Mutations in a nanobody designed against a Helicobacter CinA domain protein

The target is a CinA C-terminal domain-containing protein from an unclassified Helicobacter.

Target sequence: MREDLSKIVIEIFKKSNQTLSIAESCTGGLLSYQFTKISGASNVFVGSVVSYQNLAKMKILGVKKELLDLYSPYSNEVIEAMLQGIMNLTDSTFGLATSGLASGSNFRDIKVGDVFIGFKERNKDSIIIKKEFKGSREEVQLSASNVAIELLYNNIDKKY

Starting nanobody, numbered sequentially: QVQLQESGGGLVQPGGSLRLSCAASGSSIRSYDVGWYRQAPGKQREPVAISSISGRAAYAEPVKGRFTISRDNAQNKVYLQMNSLKPEDTAVYYCWLYLQRRPTESWGQGTQVTVSS

The two are predicted to dock like this:
């Protein structure tokens, strides 16, 4: 029985001496919680930042203001910068990032329910996807978290 | 460290065109966000155009549709094609490279663009 992908990732990373850090925005800490709720997570999960406002993305993660201004917070470019930022802070070998609109009003060409999700392995090109989720704020947050975990699971070596 | 040398600035009449060039040395620009900023007298330096490491371009609103940024990773060069120039485009234009993984900014010395009759 496969109960929880985050638990499987933790076991794989423990055996391969890999580490994970997470930069969240719209998921609000929910994505990070999916790892920290697992016994033994401290061997793998280094930490996370919830960069909810643009100021936090700039001050904590080092995201350039001009990327936020010209590309918007909801873009491949900002996700890339968030991934680089969290992995620079923690020296983790892997990273995840989320940014999007869980509720409220549309922003430019980004609609409510749109979430950008990024995955990075150190020294490799990032994988960044955009998903269009339906439902309440909380449903969007959970769906985005689940997709982020799936993205990580699908792109790591599973020989453990 | 990467070094940047701009060229292509000058005096041009309204409605005219210029092409700015930025030659980079010391490192490949492939891993950089690249861009152009400008600073008019008495104003703060502001972004004009960025080309991300994926090559996707974005522009400040006053220049959309008139300016085009491009990059040549093989020749280590960044360009800004400026069309339909207006007097309000008068500024010193700076080449900018940003390496997110360090992070590190690199700036050129600037090239003057003057749009005047």
């Amino acid at each position: 029985m496969r109960e929880d992908l985050s638990k499987i990732v933790i076991e794989i990373f423990k055996k391969s001496n890999q580490t994970l850090s997470i930069a969240e925005s719209c998921t609000g800490g929910l994505l990070s919680y999916q790892f920290t709720k697992i016994s033994g997570a401290s061997n793998v999960f280094v930490g996370s930042v919830v960069s909810y406002q643009n100021l936090a993305k700039m001050k904590i993660l080092g995201v350039k203001k001009e990327l936020l201004d010209l590309y918007s917070p909801y873009s491949n470019e900002v996700i890339e910068a968030m991934l680089q930022g969290i992995m620079n802070l923690t020296d983790s070998t892997f990273g995840l990032a989320t940014s999007g609109l869980a509720s409220g009003s549309n922003f430019r060409d980004i609609k409510v329910g749109d979430v950008f999700i990024g995955f990075k392995e150190r020294n490799k090109d990032s994988i960044i996807i955009k998903k269009e989720f339906k439902g309440s704020r909380e449903e969007v947050q959970l769906s985005a978290s689940n997709v982020a975990i799936e993205l990580l699971y699908n792109n790591i070596d599973k020989k453990y | 460290q990467v070094q940047l040398q701009e060229s292509g600035g000058g005096l041009v009449q309204p409605g005219g065109s210029l092409r700015l060039s930025c030659a980079a040395s010391g490192s490949s620009i492939r891993s950089y966000d690249v861009g152009w900023y400008r600073q008019a007298p008495g104003k703060q330096r502001e972004p004009v155009a960025i080309s991300s490491i994926s090559g996707r371009a974005a522009y400040a609103e006053p220049v959309k549709g008139r300016f085009t940024i491009s990059r040549d990773n093989a020749q280590n060069k960044v360009y800004l094609q400026m069309n339909s120039l207006k007097p309000e485009d008068t500024a010193v234009y700076y080449c900018w490279l940003y390496l997110q993984r360090r992070p590190t900014e690199s700036w050129g010395q600037g090239t003057q663009v003057t749009v005047s009759s």

All structures and binding effects described here are computed and would need experiments to confirm them.

1. The first candidate changes Ile53 to Arg in the nanobody's CDR2, where the isoleucine only grazes the target's Glu80. With this mutation, the predicted association seems to improve, and the candidate becomes the working design. Arg53 forms a salt bridge to the target's loop residue Asp125, although contacts elsewhere with target Gly62, Leu67 and Asn88 drop out. A polar side chain probably suits this acidic neighbourhood better than a hydrophobic one, whether or not the salt bridge itself matters.

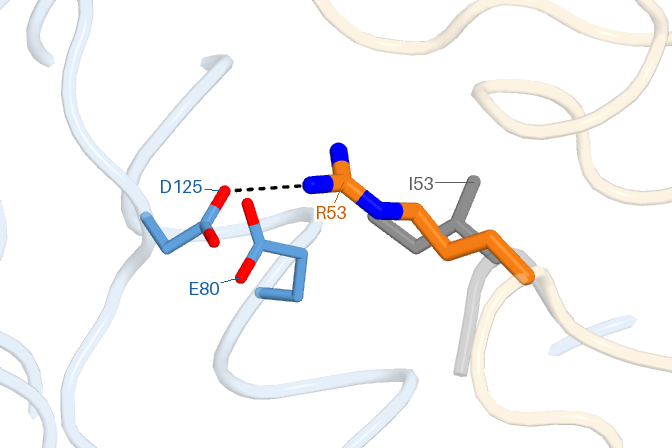
Ile53 to Arg, with the old side chain in gray, the new one in orange, and the target's Glu80 and Asp125 in blue. Here and below, any dashes link polar atoms that lie close in one sampled model; the text follows the consensus of the predictions, so the two can differ.

2. This candidate combines Ile50 to Trp in CDR2 with Pro103 to Thr in CDR3. Ile50 lies against Glu66, Leu70 and Tyr71 on a target helix, while Pro103 hardly reaches the target's Asn88. The pair is predicted to weaken binding greatly and is dropped. Trp50 adds contacts with target Lys64 and Leu67, and Thr103 finds no lasting partner. The nanobody's Pro47 leaves target Leu70 and Arg53 loses its salt bridge, so the bulky indole may be shifting the fit, though the threonine could share the blame.

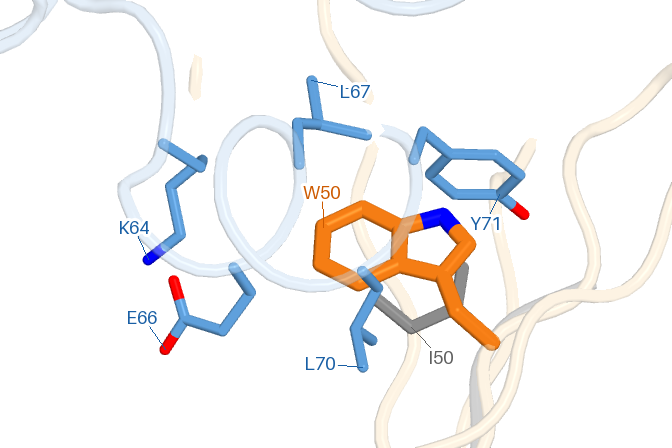
Ile50 to Trp beside the target's Lys64, Glu66, Leu67, Leu70 and Tyr71.

3. Arg53 to Thr replaces the side chain that pairs with the target's Asp125. For this variant, predicted binding stays about the same, and the working design keeps arginine. Thr53 makes no consistent contact with the target, which suggests that the salt bridge contributes little, as is common for ion pairs competing with water.

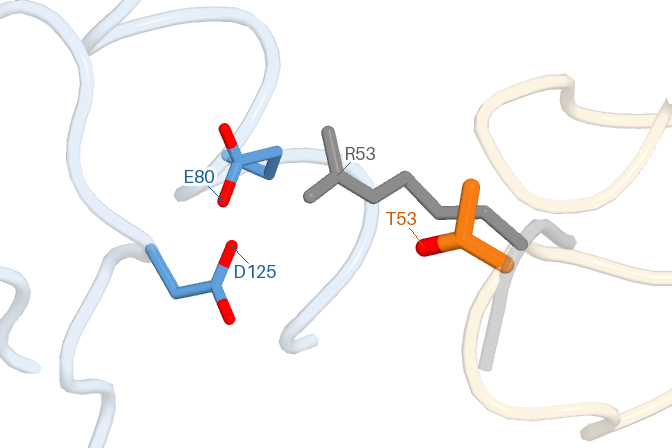
Arg53 to Thr with the target's Glu80 and Asp125.

4. Next come Ile50 to Leu and, in CDR3, Arg101 to Tyr. Ile50 rests on the target's Glu66, Leu70 and Tyr71, and the backbone of Arg101 hydrogen-bonds to target Asn88. With both mutations, the modelled association seems to deteriorate, so neither is kept. Leu50 retains the same partners, but Tyr101 loses the hydrogen bond and only brushes target Gln84 and Asn88, while the nanobody's Gln100 comes away from Gln84. That points toward a loosened CDR3, although a cost from leucine's different branching cannot be excluded.

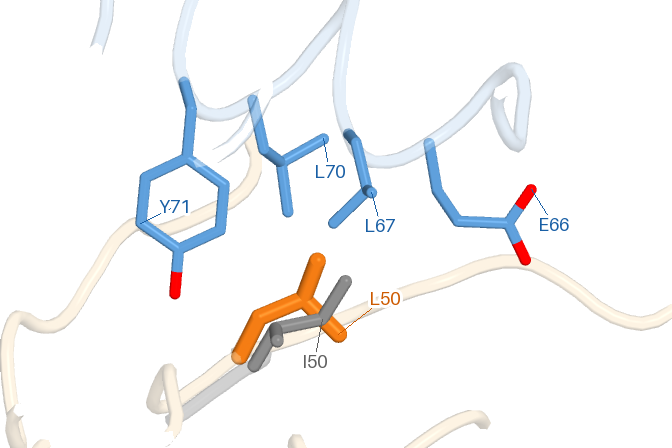
Ile50 to Leu beside the target's Glu66, Leu67, Leu70 and Tyr71.

5. Asp33 to Pro alters a CDR1 residue in marginal contact with the target's Leu67. The mutation is predicted to weaken binding severely, and aspartate stays. The model gives no reliable placement of the nanobody, so there are no new contacts to inspect. Proline restricts the backbone and removes its amide hydrogen, which may distort this part of the binding surface.

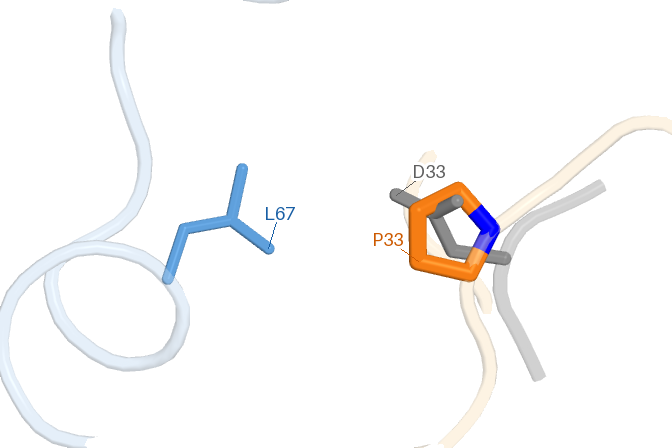
Asp33 to Pro with the target's Leu67.

6. Arg53 to Gln puts a neutral amide in place of the charge that meets the target's Asp125. For this variant, computed binding persists essentially unchanged, and arginine remains. Gln53 merely skims target Glu80. Since both glutamine and threonine can stand in for arginine, the earlier gain probably owes more to replacing isoleucine with something polar than to adding a charge.

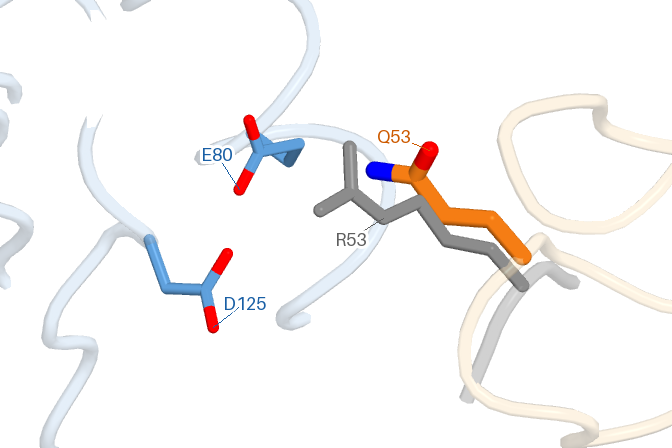
Arg53 to Gln with the target's Glu80 and Asp125.

7. Tyr59 to Ile in CDR2 is paired with Arg101 to His. Tyr59 makes only glancing contact with the target's Leu70, and Arg101 bonds through its backbone to target Asn88. With these mutations, the predicted association deteriorates sharply, and the candidate is set aside. His101 keeps the backbone bond and Ile59 still skirts Leu70, though the nanobody's Pro47 loses its packing on that leucine. These small changes neither explain so large a drop nor show which mutation causes it.

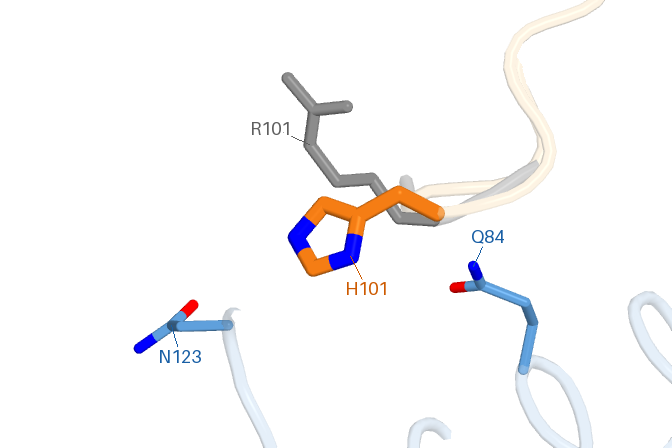
Arg101 to His with the target's Gln84 and Asn123.

8. Ser52 to Asn enlarges a CDR2 residue that sits against the target's Glu77, hydrogen-bonds to it, and bonds through its backbone to target Tyr71. The calculation predicts much weaker binding, so serine is retained. Asn52 preserves those interactions and the nanobody's Arg56 gains packing on Glu77, but its Pro47 and Arg53 part from target Leu70 and Asp125, respectively. The likely reading is a tight site, where making room for the amide displaces other parts of the nanobody.

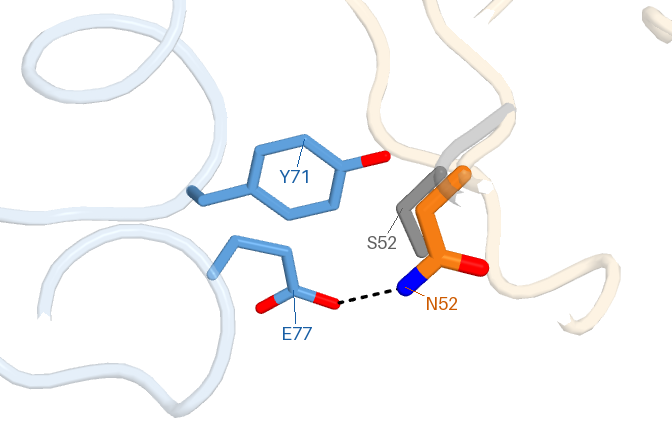
Ser52 to Asn beside the target's Tyr71 and Glu77.

9. This candidate carries Arg53 to Tyr and, in CDR3, Tyr98 to Asp. Arg53 pairs with the target's Asp125, and Tyr98 lies against the target's loop residue Lys64. For this variant, predicted binding falls steeply, and both mutations are discarded. No trustworthy arrangement of the complex emerges. Position 53 has tolerated other residues, so suspicion falls on losing the aromatic ring at 98, but a bulky tyrosine at 53 could also be responsible.

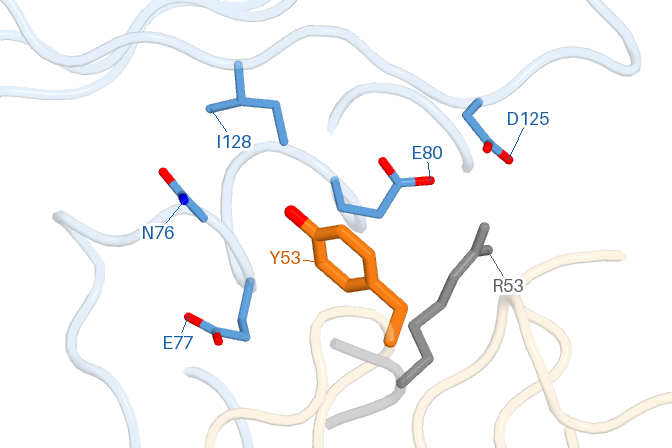
Arg53 to Tyr with the target's Asn76, Glu77, Glu80, Asp125 and Ile128.

10. Pro103 to Gln changes the CDR3 residue that sits just within reach of the target's Asn88. With this mutation, the modelled association seems to improve, and Gln103 joins Arg53 in the working design. The glutamine hydrogen-bonds to the backbone of target Leu61, while the nanobody's Gln100 gives up its bond to the backbone of target Ala81 and its packing on Gln84. The new polar anchor, perhaps helped by a less constrained loop, appears to outweigh those losses.

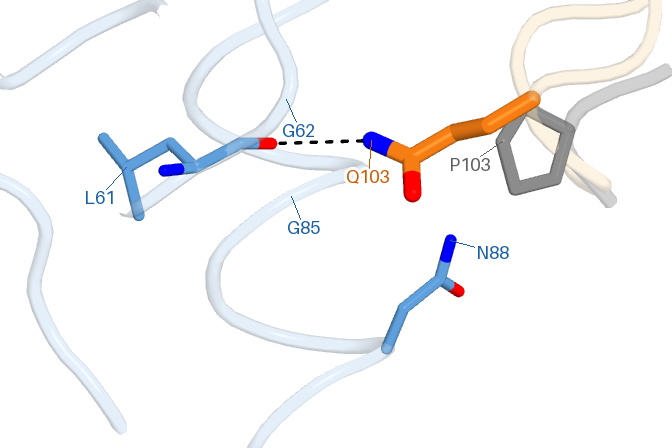
Pro103 to Gln among the target's Leu61, Gly62, Gly85 and Asn88.

11. Asp33 to Phe comes with Ala57 to Pro in CDR2. The old residues scarcely meet the target, at Leu67 and Tyr71 respectively. The pair is predicted to leave binding about where it is and is not carried forward. Phe33 settles against target Leu67 and Glu77, while Pro57 stays peripheral. The nanobody's Arg56 gains packing on Glu77, as do its Gln100 and Arg101 on target Gln84, but Ser52 loses its hydrogen bond to Glu77. The added packing may be offset by that loss or by strain from the proline.

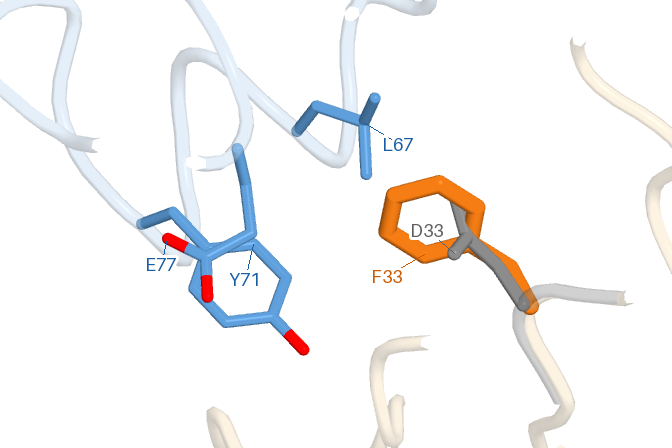
Asp33 to Phe beside the target's Leu67, Tyr71 and Glu77.

12. Ala58 to Met lengthens a CDR2 side chain that nestles against the target's Leu70 and Tyr71. For this variant, binding is expected to deteriorate greatly, and alanine stays. Met58 touches the same residues, but the nanobody's Pro47 and Ile50 lose their packing on target Leu70 and Glu66, respectively. A methyl group probably fills the available space already, so methionine wedges the surfaces apart.

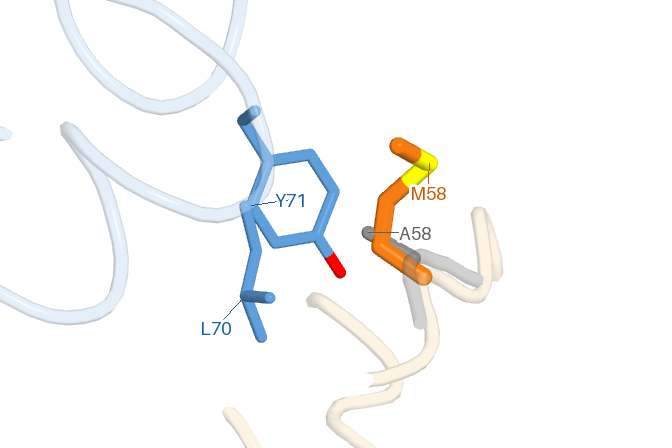
Ala58 to Met beside the target's Leu70 and Tyr71.

13. Asp33 to Asn is combined with Tyr98 to Pro. Asp33 only grazes the target's Leu67, whereas Tyr98 leans on target Lys64. With these mutations, the predicted association becomes far weaker, and the working design is unchanged. The complex cannot be modelled with confidence. Asparagine is the milder substitution, while proline removes a ring contact and constrains CDR3, so position 98 is again the likelier cause, though it is not tested in isolation.

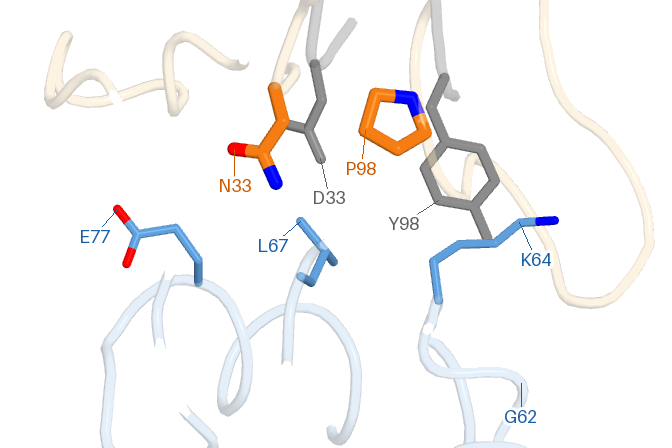
Tyr98 to Pro and Asp33 to Asn with the target's Gly62, Lys64, Leu67 and Glu77.

14. Ser54 to Ala removes a hydroxyl from a CDR2 residue that lightly touches the target's Glu77. The mutation is predicted to leave binding much the same, and serine is kept. Ala54 has no persistent target partner, consistent with an edge position where the hydroxyl does little.

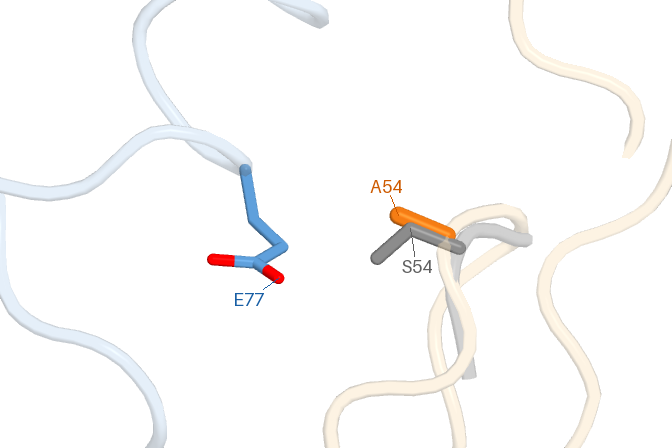
Ser54 to Ala with the target's Glu77.

15. Asp33 to Tyr is paired with Gln100 to Leu in CDR3. Asp33 is at the fringe of the target's Leu67, and Gln100 rests on target Ala81. For this variant, predicted binding improves, and both mutations enter the working design. Tyr33 lies against target Leu67, Glu77 and Glu80 and hydrogen-bonds to Glu80, while Leu100 covers Glu80, Ala81 and Gln84 along a target helix. Elsewhere in the nanobody, Arg53 adds a salt bridge to Glu80, Gln103 bonds to target Asn88 and Glu105 packs against target Lys64, although Ser52 loses its bond to Glu77. Tyrosine plausibly suits this acidic patch by replacing a negative charge with a ring and a donor that phenylalanine lacks, and leucine adds nonpolar surface. Their contributions cannot be separated.

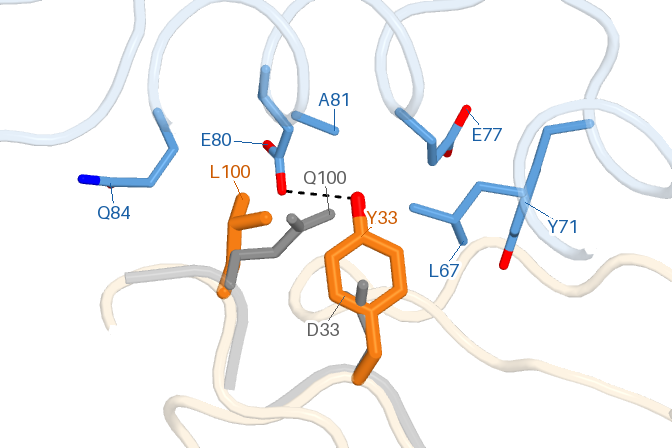
Gln100 to Leu and Asp33 to Tyr among the target's Leu67, Tyr71, Glu77, Glu80, Ala81 and Gln84.

The best design overall is candidate 15, which carries Asp33 to Tyr, Ile53 to Arg, Gln100 to Leu and Pro103 to Gln. It is predicted to bind far better than the starting nanobody, and its interface is modelled with confidence.

Final sequence: QVQLQESGGGLVQPGGSLRLSCAASGSSIRSYYVGWYRQAPGKQREPVAISSRSGRAAYAEPVKGRFTISRDNAQNKVYLQMNSLKPEDTAVYYCWLYLLRRQTESWGQGTQVTVSS

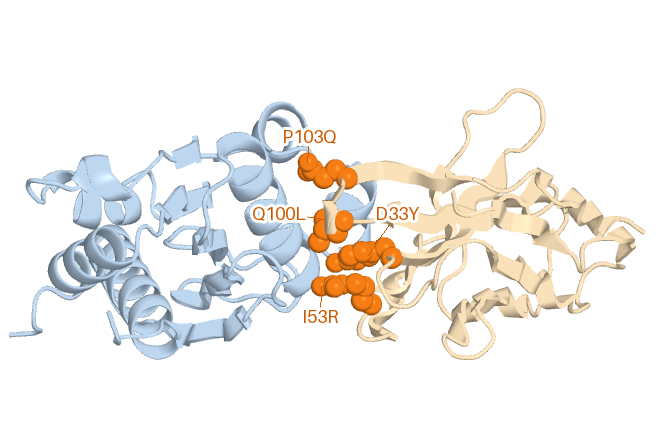
The whole final complex, with the target in pale blue, the nanobody in pale orange and the side chains that differ from the start as orange spheres.

The predictions favor a close fit against the target helix running from Glu66 to Tyr71. The nanobody supplies it with framework Tyr37 and Pro47 and with CDR2 Ile50, Ser52, Arg56 and Ala58, and Arg56 also forms a salt bridge to target Glu77. Small side chains are preferred at 52 and 58, where the larger ones tried keep their own contacts but cost others. Isoleucine remains the safest choice at 50, although its replacements are tested only alongside other mutations.

Toward the target's Glu77 to Asn88 stretch, the models favor a hydrogen-bonding aromatic at nanobody position 33 together with an aliphatic residue at 100. Position 53 accepts arginine, threonine or glutamine, and position 54 accepts serine or alanine. In CDR3, the favored arrangement has Gln103 reaching the backbone of target Leu61, the Arg101 backbone bonded to target Asn88, and aromatic Tyr98 and acidic Glu105 against target Lys64. The predictions argue against proline at 33, added bulk in the closely fitted part of CDR2 and, less certainly, removing the ring at 98 or replacing Arg101.